# Fitting a helical minibinder to a NIPSNAP family protein

The target was a bacterial NIPSNAP family protein, or possibly one domain of it. Its site combined helices and strands, with a mix of charged and hydrophobic side chains. All structures and binding outcomes described here were computational predictions, and none came from an assay.

Target sequence: MVTCYLKYVIDPYKLNEFEEYGKMWIRLVNKLGGTHQGYFLPHEGANNIAYALFTFPSLAAYEEYRVKMALDAECQEAYKFAEETKCILSYERSFMRPIFE

Starting minibinder, 87 residues: GDESEADREEVRAIAFFLLMQLEDRLMRLARAAGEKNPLEFEFALMELYAEIHKILKDGPGGDASDIIDEAREAMEDFAADFLRKLQ

Modelled complex:
Amino acid sequence: MVTCYLKYVIDPYKLNEFEEYGKMWIRLVNKLGGTHQGYFLPHEGANNIAYALFTFPSLAAYEEYRVKMALDAECQEAYKFAEETKCILSYERSFMRPIFE
Amino acid sequence: GDESEADREEVRAIAFFLLMQLEDRLMRLARAAGEKNPLEFEFALMELYAEIHKILKDGPGGDASDIIDEAREAMEDFAADFLRKLQ
Repeated sequence: MVTCYLKYVIDPYKLNEFEEYGKMWIRLVNKLGGTHQGYFLPHEGANNIAYALFTFPSLAAYEEYRVKMALDAECQEAYKFAEETKCILSYERSFMRPIFE
Repeated sequence: GDESEADREEVRAIAFFLLMQLEDRLMRLARAAGEKNPLEFEFALMELYAEIHKILKDGPGGDASDIIDEAREAMEDFAADFLRKLQ
């Protein structure tokens, strides 16, 4: 089991656009075989940092997800939305071993 | 069971582990270089993932090391091209 951890630097003037982007990906990750654990937007503290986490049963499942998303029209539209709005200034992606009870 | 299927699954895991390591390193370099369109990197990665998938599925039949070497070469070519574009 592997968790994809994303840290986003976002444009604080475009938090609404980033929220829409996150809602798209919650659905899309779940559609394509992942388990999305949520997007976490600024509330108190820094106004330009957000996080997302989603989990796959294996690295092989993550690979299948990446191939599927590259061919999925809705995923392409979501990336185009982020590109057009420029709500994402940068991001980091890491893979972590989750612990659950 | 088939040993050939287990070997292919292991080759796939090795290839995608290498791809994820490359992705992480190139992302860090792009940030350090002041990349202004981070989704351009993501679009390029989509193409690399598709190329690696094709190598693992339709690549030269035979030795697992030949398949891994072809995947590594594709990743190295991608990295060289990406680094050139950062300059």

The starting design could not be placed on the target with confidence. Each trial made one or more swaps in the best design so far and was compared with it.

## Positions along the binder's first and second helices

Trial 1 made the swap M27W in the first helix, and predicted binding was weaker. A flexible methionine became a large, rigid tryptophan, but neither design had a reliable pose from which to explain the loss. The starting design was kept.

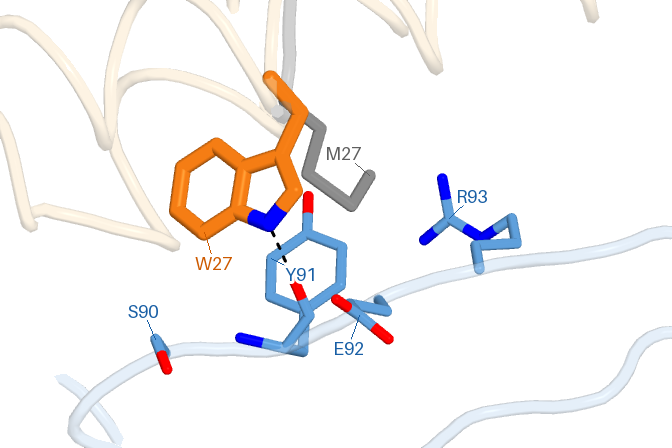
M27W near target Ser90, Tyr91, Glu92 and Arg93, with the old side chain gray, the new one orange and target residues blue. In every panel, a dashed line is a polar contact in that particular model; the discussion ignores those that don't recur across predictions.

Trial 2, E23K/F43I, brought a decline in predicted affinity. It reversed a charge on the first helix and removed an aromatic ring from the second. The pose remained uncertain, neither swap could be singled out, and both were dropped.

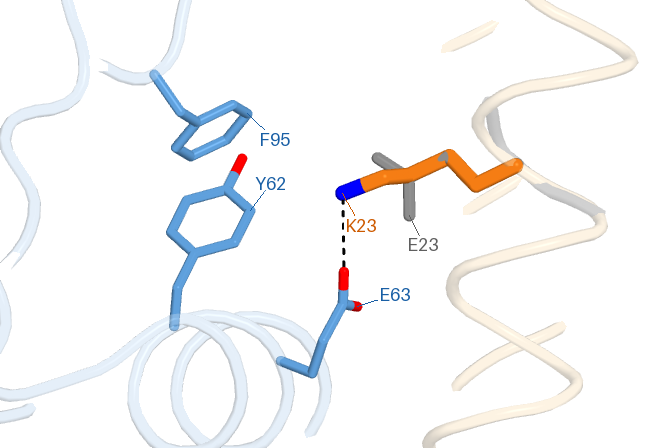
E23K near target Tyr62, Glu63 and Phe95, with the old binder laid onto the new pose.

For M46V in trial 3, the model expected binding to fall. Valine made this second-helix side chain shorter and branched while leaving it hydrophobic. There were still no dependable contacts to interpret, and the starting design stood.

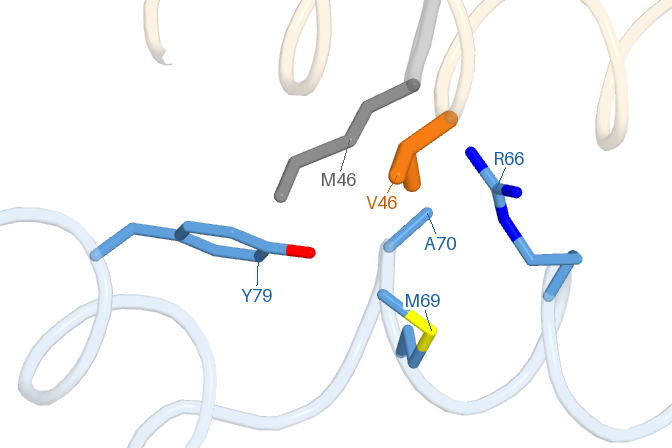
M46V near target Arg66, Met69, Ala70 and Tyr79.

The outcome of trial 4, A13E/M46N, was a predicted gain in binding, and a confident pose appeared. Binder Asn46 hydrogen-bonded to target Arg66 and rested against Ala70, while Glu13 on the binder's first helix only grazed target Leu59. An amide can accept a hydrogen bond from arginine far more readily than methionine or valine, which made Asn46 a plausible contributor, although it was not tested alone. Both swaps were carried forward.

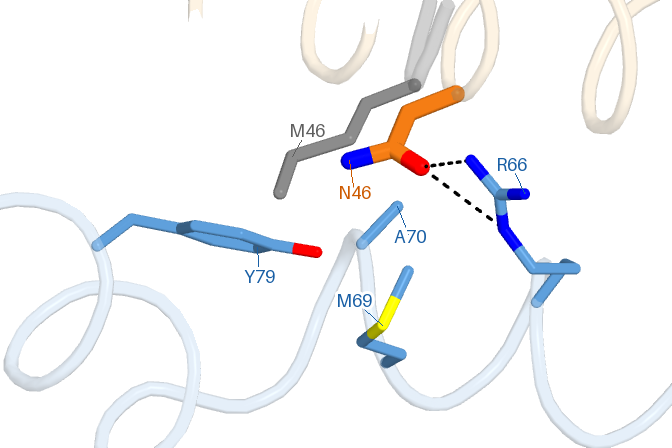
M46N beside target Arg66, Met69, Ala70 and Tyr79.

## The target's arginines and the neighbouring strand

After E23I/E42L in trial 5, predicted binding was far weaker. Binder Glu23 and Glu42, one on each helix, had both formed salt bridges with target Arg66 and Arg93. Glu23 had also hydrogen-bonded to target Tyr62, and Glu42 to target Tyr91. With hydrophobic replacements, the binder lost its defined pose, probably because the arginines were left without acidic partners. The pair was discarded.

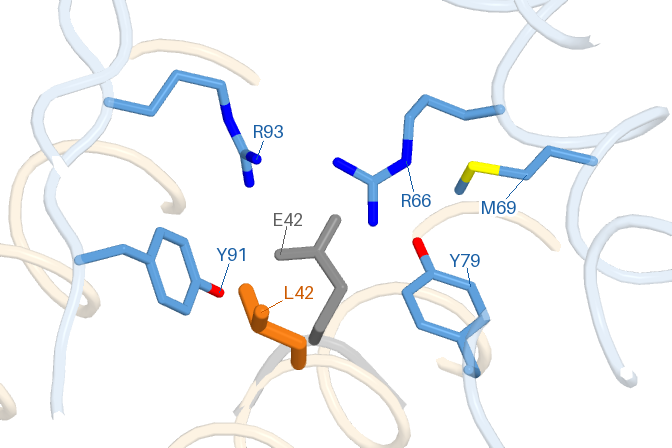
E42L near target Arg66, Tyr79, Tyr91 and Arg93, with the variant laid onto the earlier design's pose.

Trial 6, P38V, improved predicted affinity. At the start of the binder's second helix, proline had lain against target Ile88, Ser90 and Tyr91. Valine touched Leu89 in place of Ser90, and its branched shape may have suited this hydrophobic patch better. Elsewhere, binder Arg12 gained packing with target Leu59 and Ala60 and a salt bridge to Glu63. Binder Phe16 left target Ala60, and binder Glu23 lost its contacts with target Arg66 and Phe95. Val38 was retained.

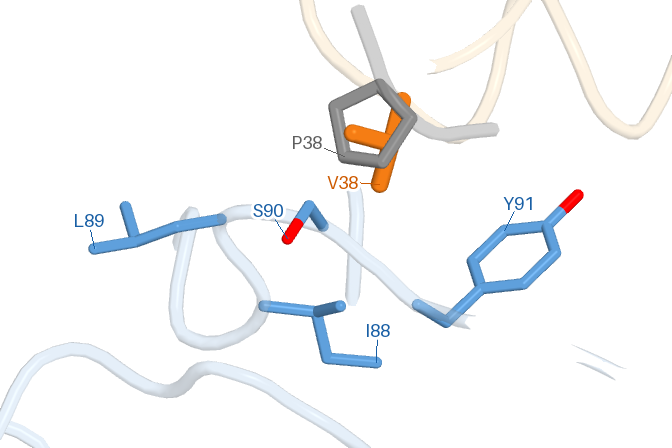
P38V beside target Ile88, Leu89, Ser90 and Tyr91.

For Y49F in trial 7, the model expected binding to fall sharply. Tyr49 on the binder's second helix had packed against target Tyr62 and Arg66, and removing just its hydroxyl left the pose uncertain. No hydrogen bond to the target had been seen for that group, so the contacts did not explain so large a loss. Tyrosine stayed.

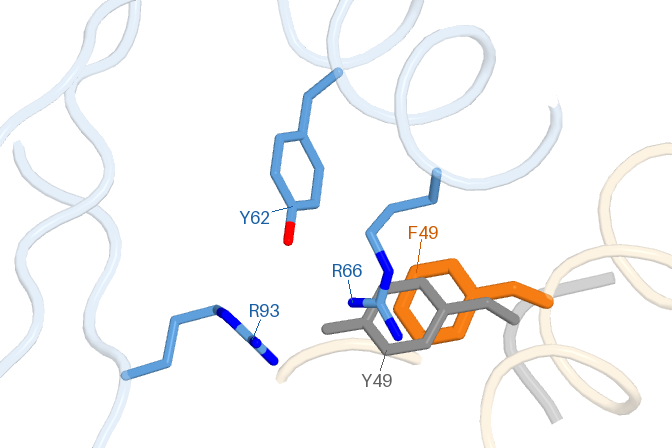
Y49F near target Tyr62, Arg66 and Arg93.

The outcome of V38L in trial 8 was a predicted loss of binding. Leucine still touched target Ile88 and Tyr91 but missed Leu89, and neighbouring binder Leu39 lost contact with target Ala82. Since valine outperformed both proline and leucine, shape seemed to matter here beyond hydrophobicity, and Val38 remained.

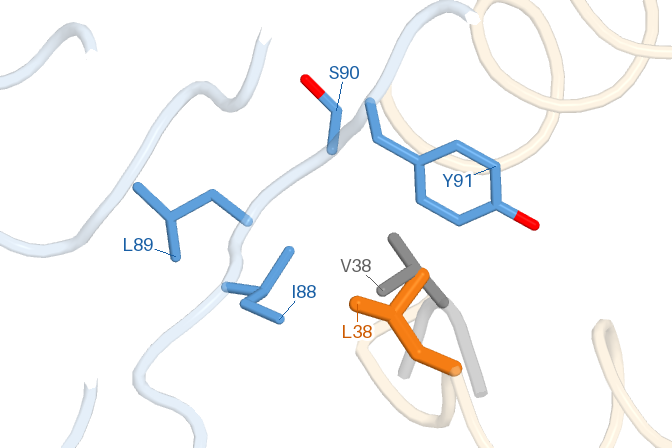
V38L beside target Ile88, Leu89, Ser90 and Tyr91.

Predicted binding after trial 9, R31K/E42R, was much weaker. Binder Glu42 had paired with target Arg66 and Arg93 and hydrogen-bonded to Tyr79 and Tyr91. Arginine kept some packing with Tyr79 but put a positive charge near Arg66. On the first helix, Lys31 bonded to the backbone of target Leu89, whereas Arg31 had bonded to target Ser90. The pose shifted, and new salt bridges from binder Glu23 and Asp24 to the target arginines did not compensate. Repulsion was a likely cause, though the swaps were not separated. Neither was kept.

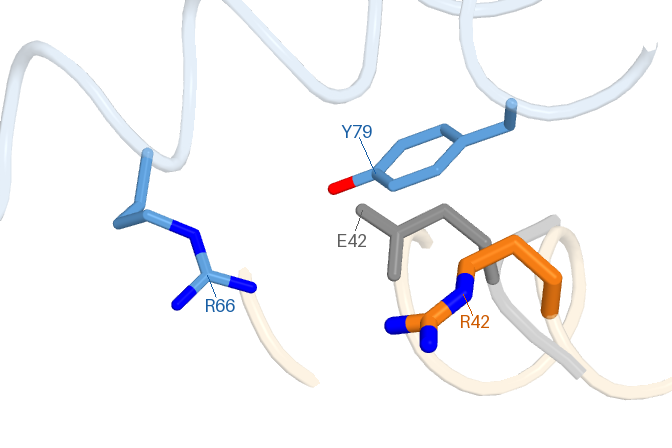
E42R near target Arg66 and Tyr79, with the old binder laid onto the new pose.

## The helical flanks and the centre between them

Trial 10, E13W, caused a steep decline in predicted affinity. Binder Glu13 had packed against target Leu59, and tryptophan reached target Val2 as well. However, binder Arg12 lost target Leu59, binder Phe16 lost target Phe95, and binder Leu39 traded target Glu83 for Ile88. The bulky ring may have disturbed how the binder sat, so its extra contact was no benefit overall. Glu13 stayed.

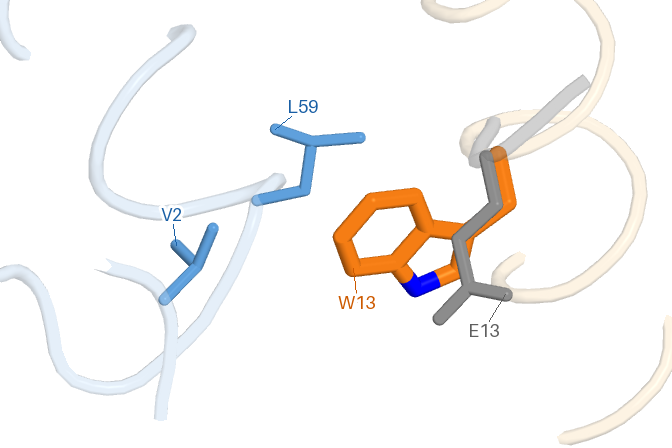
E13W beside target Val2 and Leu59.

For L39I/N46L in trial 11, the model expected binding to drop heavily. On the second helix, Leu39 had nestled against target Tyr79, Ala82 and Glu83, while Asn46 had hydrogen-bonded to target Arg66. The variant had no trustworthy pose. A leucine side chain cannot make that hydrogen bond, but this trial alone could not divide the loss between the swaps. The variant was set aside.

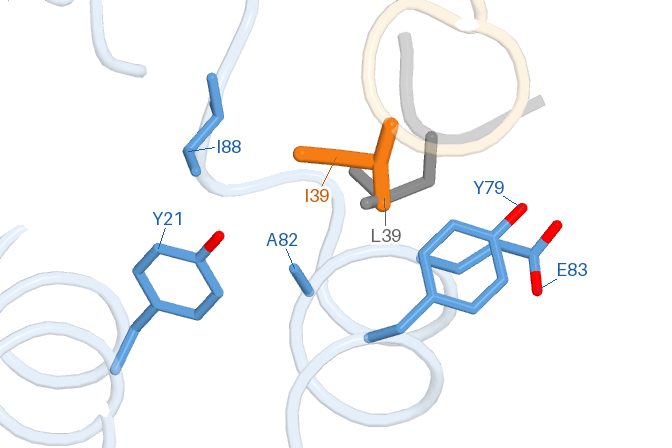
L39I near target Tyr21, Tyr79, Ala82, Glu83 and Ile88.

The outcome of trial 12, E42I/L45V, was a large predicted loss of binding, again without a settled pose. Isoleucine could not replace the salt bridges and hydrogen bonds of binder Glu42. Binder Leu45, one helical turn away, had only brushed target Arg66, Tyr91 and Arg93, so the missing carboxylate was the likelier, though unproven, cause. Both swaps were dropped.

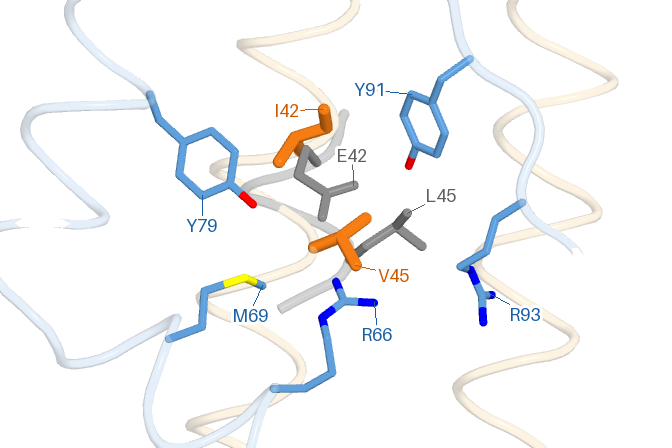
E42I/L45V near target Arg66, Tyr79, Tyr91 and Arg93.

Trial 13 made L39I alone, and predicted binding was stronger. Isoleucine met the same target residues as leucine, namely Tyr79, Ala82 and Glu83, so the contacts did not explain the gain, although its different branching might have fitted more snugly. Ile39 was carried forward. The result also pointed to N46L as the damaging swap in trial 11, showing how a harmful partner can mask a useful change.

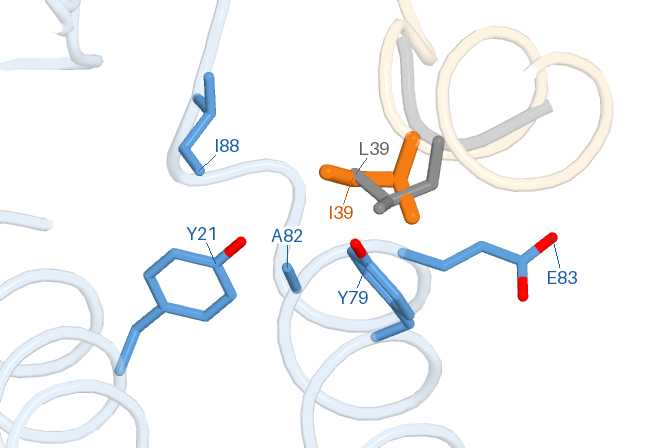
L39I beside target Tyr21, Tyr79, Ala82, Glu83 and Ile88.

In trial 14, K36T/F43K improved predicted affinity over the best design so far. On the second helix, Lys43 preserved the packing that Phe43 had made with target Tyr79 and added a salt bridge to target Glu83. Lysine can do both because its charge sits at the end of a hydrocarbon chain. In the binder's loop, position 36 exchanged a faint contact with target Lys86 for one with Ile88. Binder Asn37 gained a hydrogen bond to target Glu83, while binder Glu42 lost its hydrogen bond to target Tyr79. Engaging Glu83 plausibly helped, but the credit belonged to the pair, and both swaps were kept.

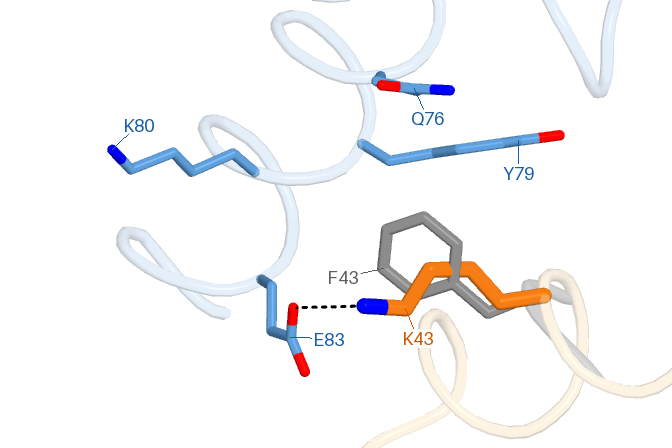
F43K beside target Gln76, Tyr79, Lys80 and Glu83.

## Around target Glu63 and Phe95

For F17R/H53R in trial 15, the model expected binding to fall a long way. Neither side chain at binder position 17, on the first helix, touched the target consistently. His53 on the second helix had hydrogen-bonded to target Glu63 and packed against it and Val67. Arginine exchanged all this for a salt bridge to target Glu64, and binder Arg31 lost its hydrogen bond to target Ser90. The new bridge may have been a poor trade, or losing Phe17 may have unsettled the binder itself. Neither swap was retained.

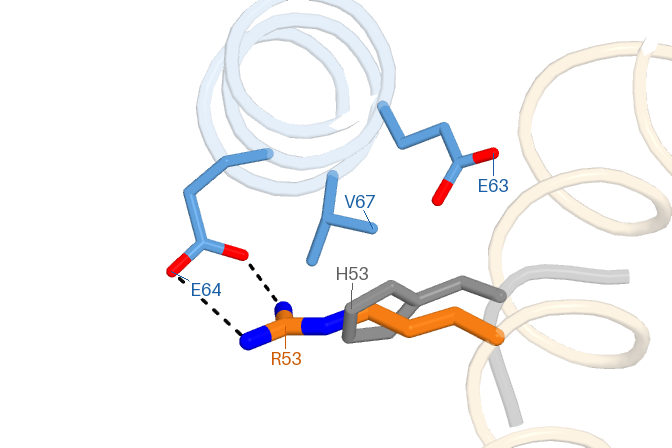
H53R beside target Glu63, Glu64 and Val67.

The outcome of M20I in trial 16 was no real change in predicted binding. From the first helix, both side chains lay against target Arg93 and Phe95, suggesting that this spot tolerated either hydrophobic shape. With nothing gained, Met20 stayed.

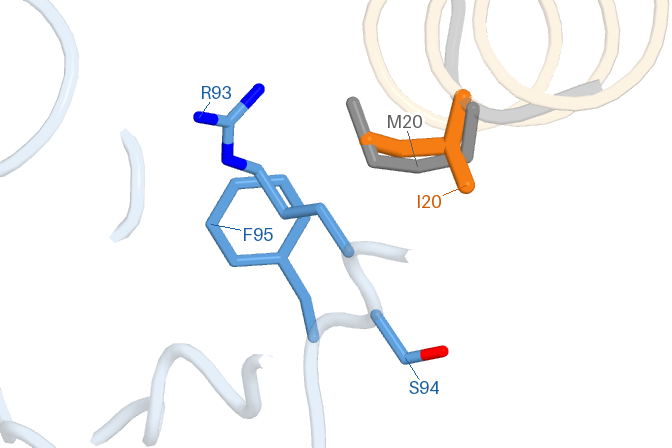
M20I beside target Arg93, Ser94 and Phe95.

After F16A/Y49F in trial 17, predicted binding was far weaker. On the first helix, Phe16 had spanned target Leu59, Tyr62, Glu63 and Phe95, whereas alanine reached only Leu59. Binder Phe49 kept tyrosine's packing with target Tyr62 and Arg66 and added Glu63. Binder Glu13 found hydrogen bonds to target Ser58 and the Ala60 backbone, but binder Arg12 and Met20 lost some packing. Removing the ring probably left a gap, yet Y49F had already been costly alone, so F16A's share was unclear. Both were discarded.

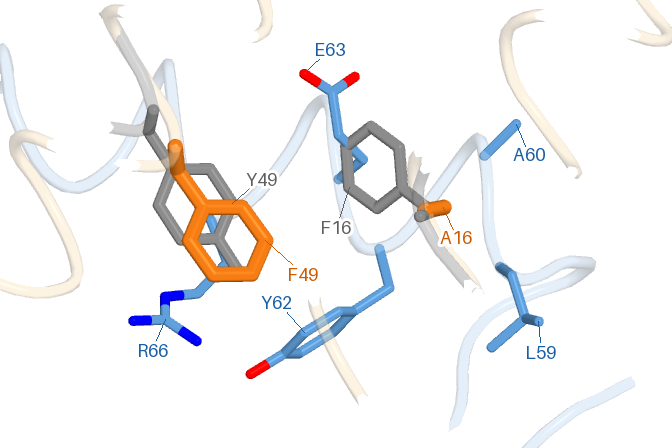
F16A/Y49F near target Leu59, Tyr62, Glu63 and Arg66, with the old binder laid onto the new pose.

## The second helix opposite target Arg66 and Tyr79

Trial 18, I39G/N46Y, brought a severe decline in predicted affinity, and the binder could no longer be placed reliably. Glycine removed the side chain that had met target Tyr79, Ala82 and Glu83, and it also tends to destabilize helices. Tyrosine put a large ring where the small amide of binder Asn46 had met target Arg66 and Ala70. Either swap could have done the damage, and neither was kept.

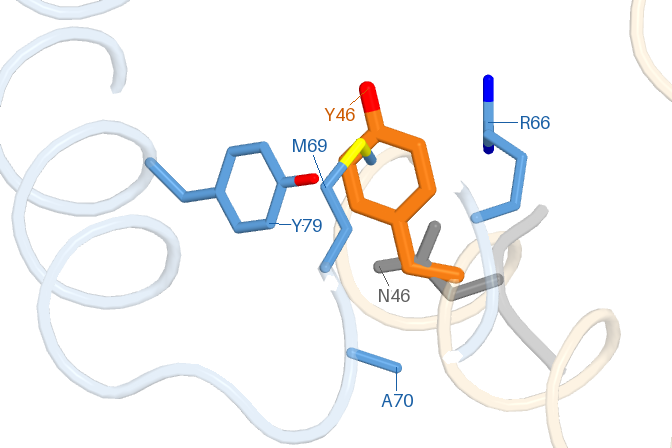
N46Y near target Arg66, Met69, Ala70 and Tyr79.

For E42Q in trial 19, the model expected binding to fall. Glutamine has nearly the shape of glutamate but no charge. It hydrogen-bonded to target Tyr91 and Arg93, but the salt bridges to Arg66 and Arg93 and the packing with Tyr79 disappeared. Binder Glu23 and Val38 gained contacts, while binder Phe16, Met20 and Arg31 lost some. As the only swap made alone at position 42, this was the cleanest evidence that the negative charge mattered. Glu42 stayed.

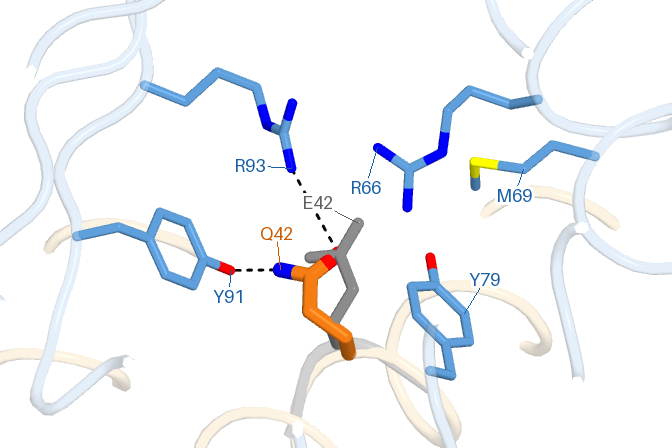
E42Q beside target Arg66, Tyr79, Tyr91 and Arg93.

## The interface as a whole

The best design overall came from trial 14. It carried A13E/K36T/P38V/L39I/F43K/M46N, had a confident pose and was predicted to bind far better than the starting design.

Final sequence: GDESEADREEVREIAFFLLMQLEDRLMRLARAAGETNVIEFEKALNELYAEIHKILKDGPGGDASDIIDEAREAMEDFAADFLRKLQ

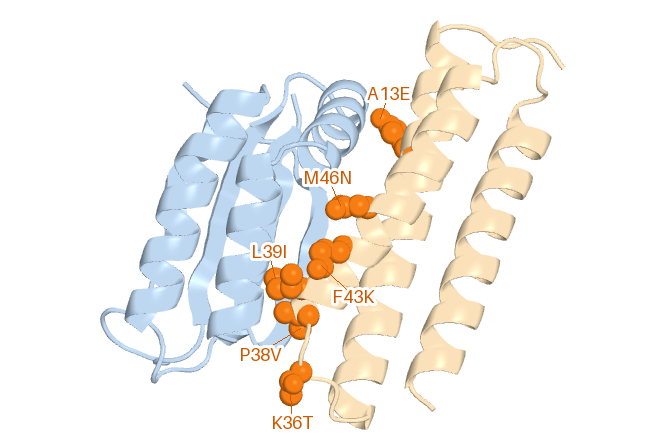
The final complex, with the target pale blue, the binder pale orange and side chains that differ from the start as orange spheres.

The predictions favored a polar centre on the binder. This meant an acid at position 42 to meet target Arg66, Arg93 and Tyr91, supported by binder Glu23 and a small amide at 46. Beside it, they favored hydrophobic side chains branched close to the backbone: binder Val38 against target Ile88 and Tyr91, and binder Ile39 against target Tyr79 and Ala82. Binder Lys43, introduced together with Thr36, suited target Glu83.

On the other flank, the favored binder kept Phe16 and Tyr49 against target Tyr62 and His53 against target Glu63, although only the tyrosine was tested alone. Binder position 20 accepted methionine or isoleucine. The predictions argued against neutralizing or reversing the charge at 42, placing hydrophobic or bulky residues at 46, removing the hydroxyl at 49, lengthening 38 to leucine, or putting tryptophan at 13.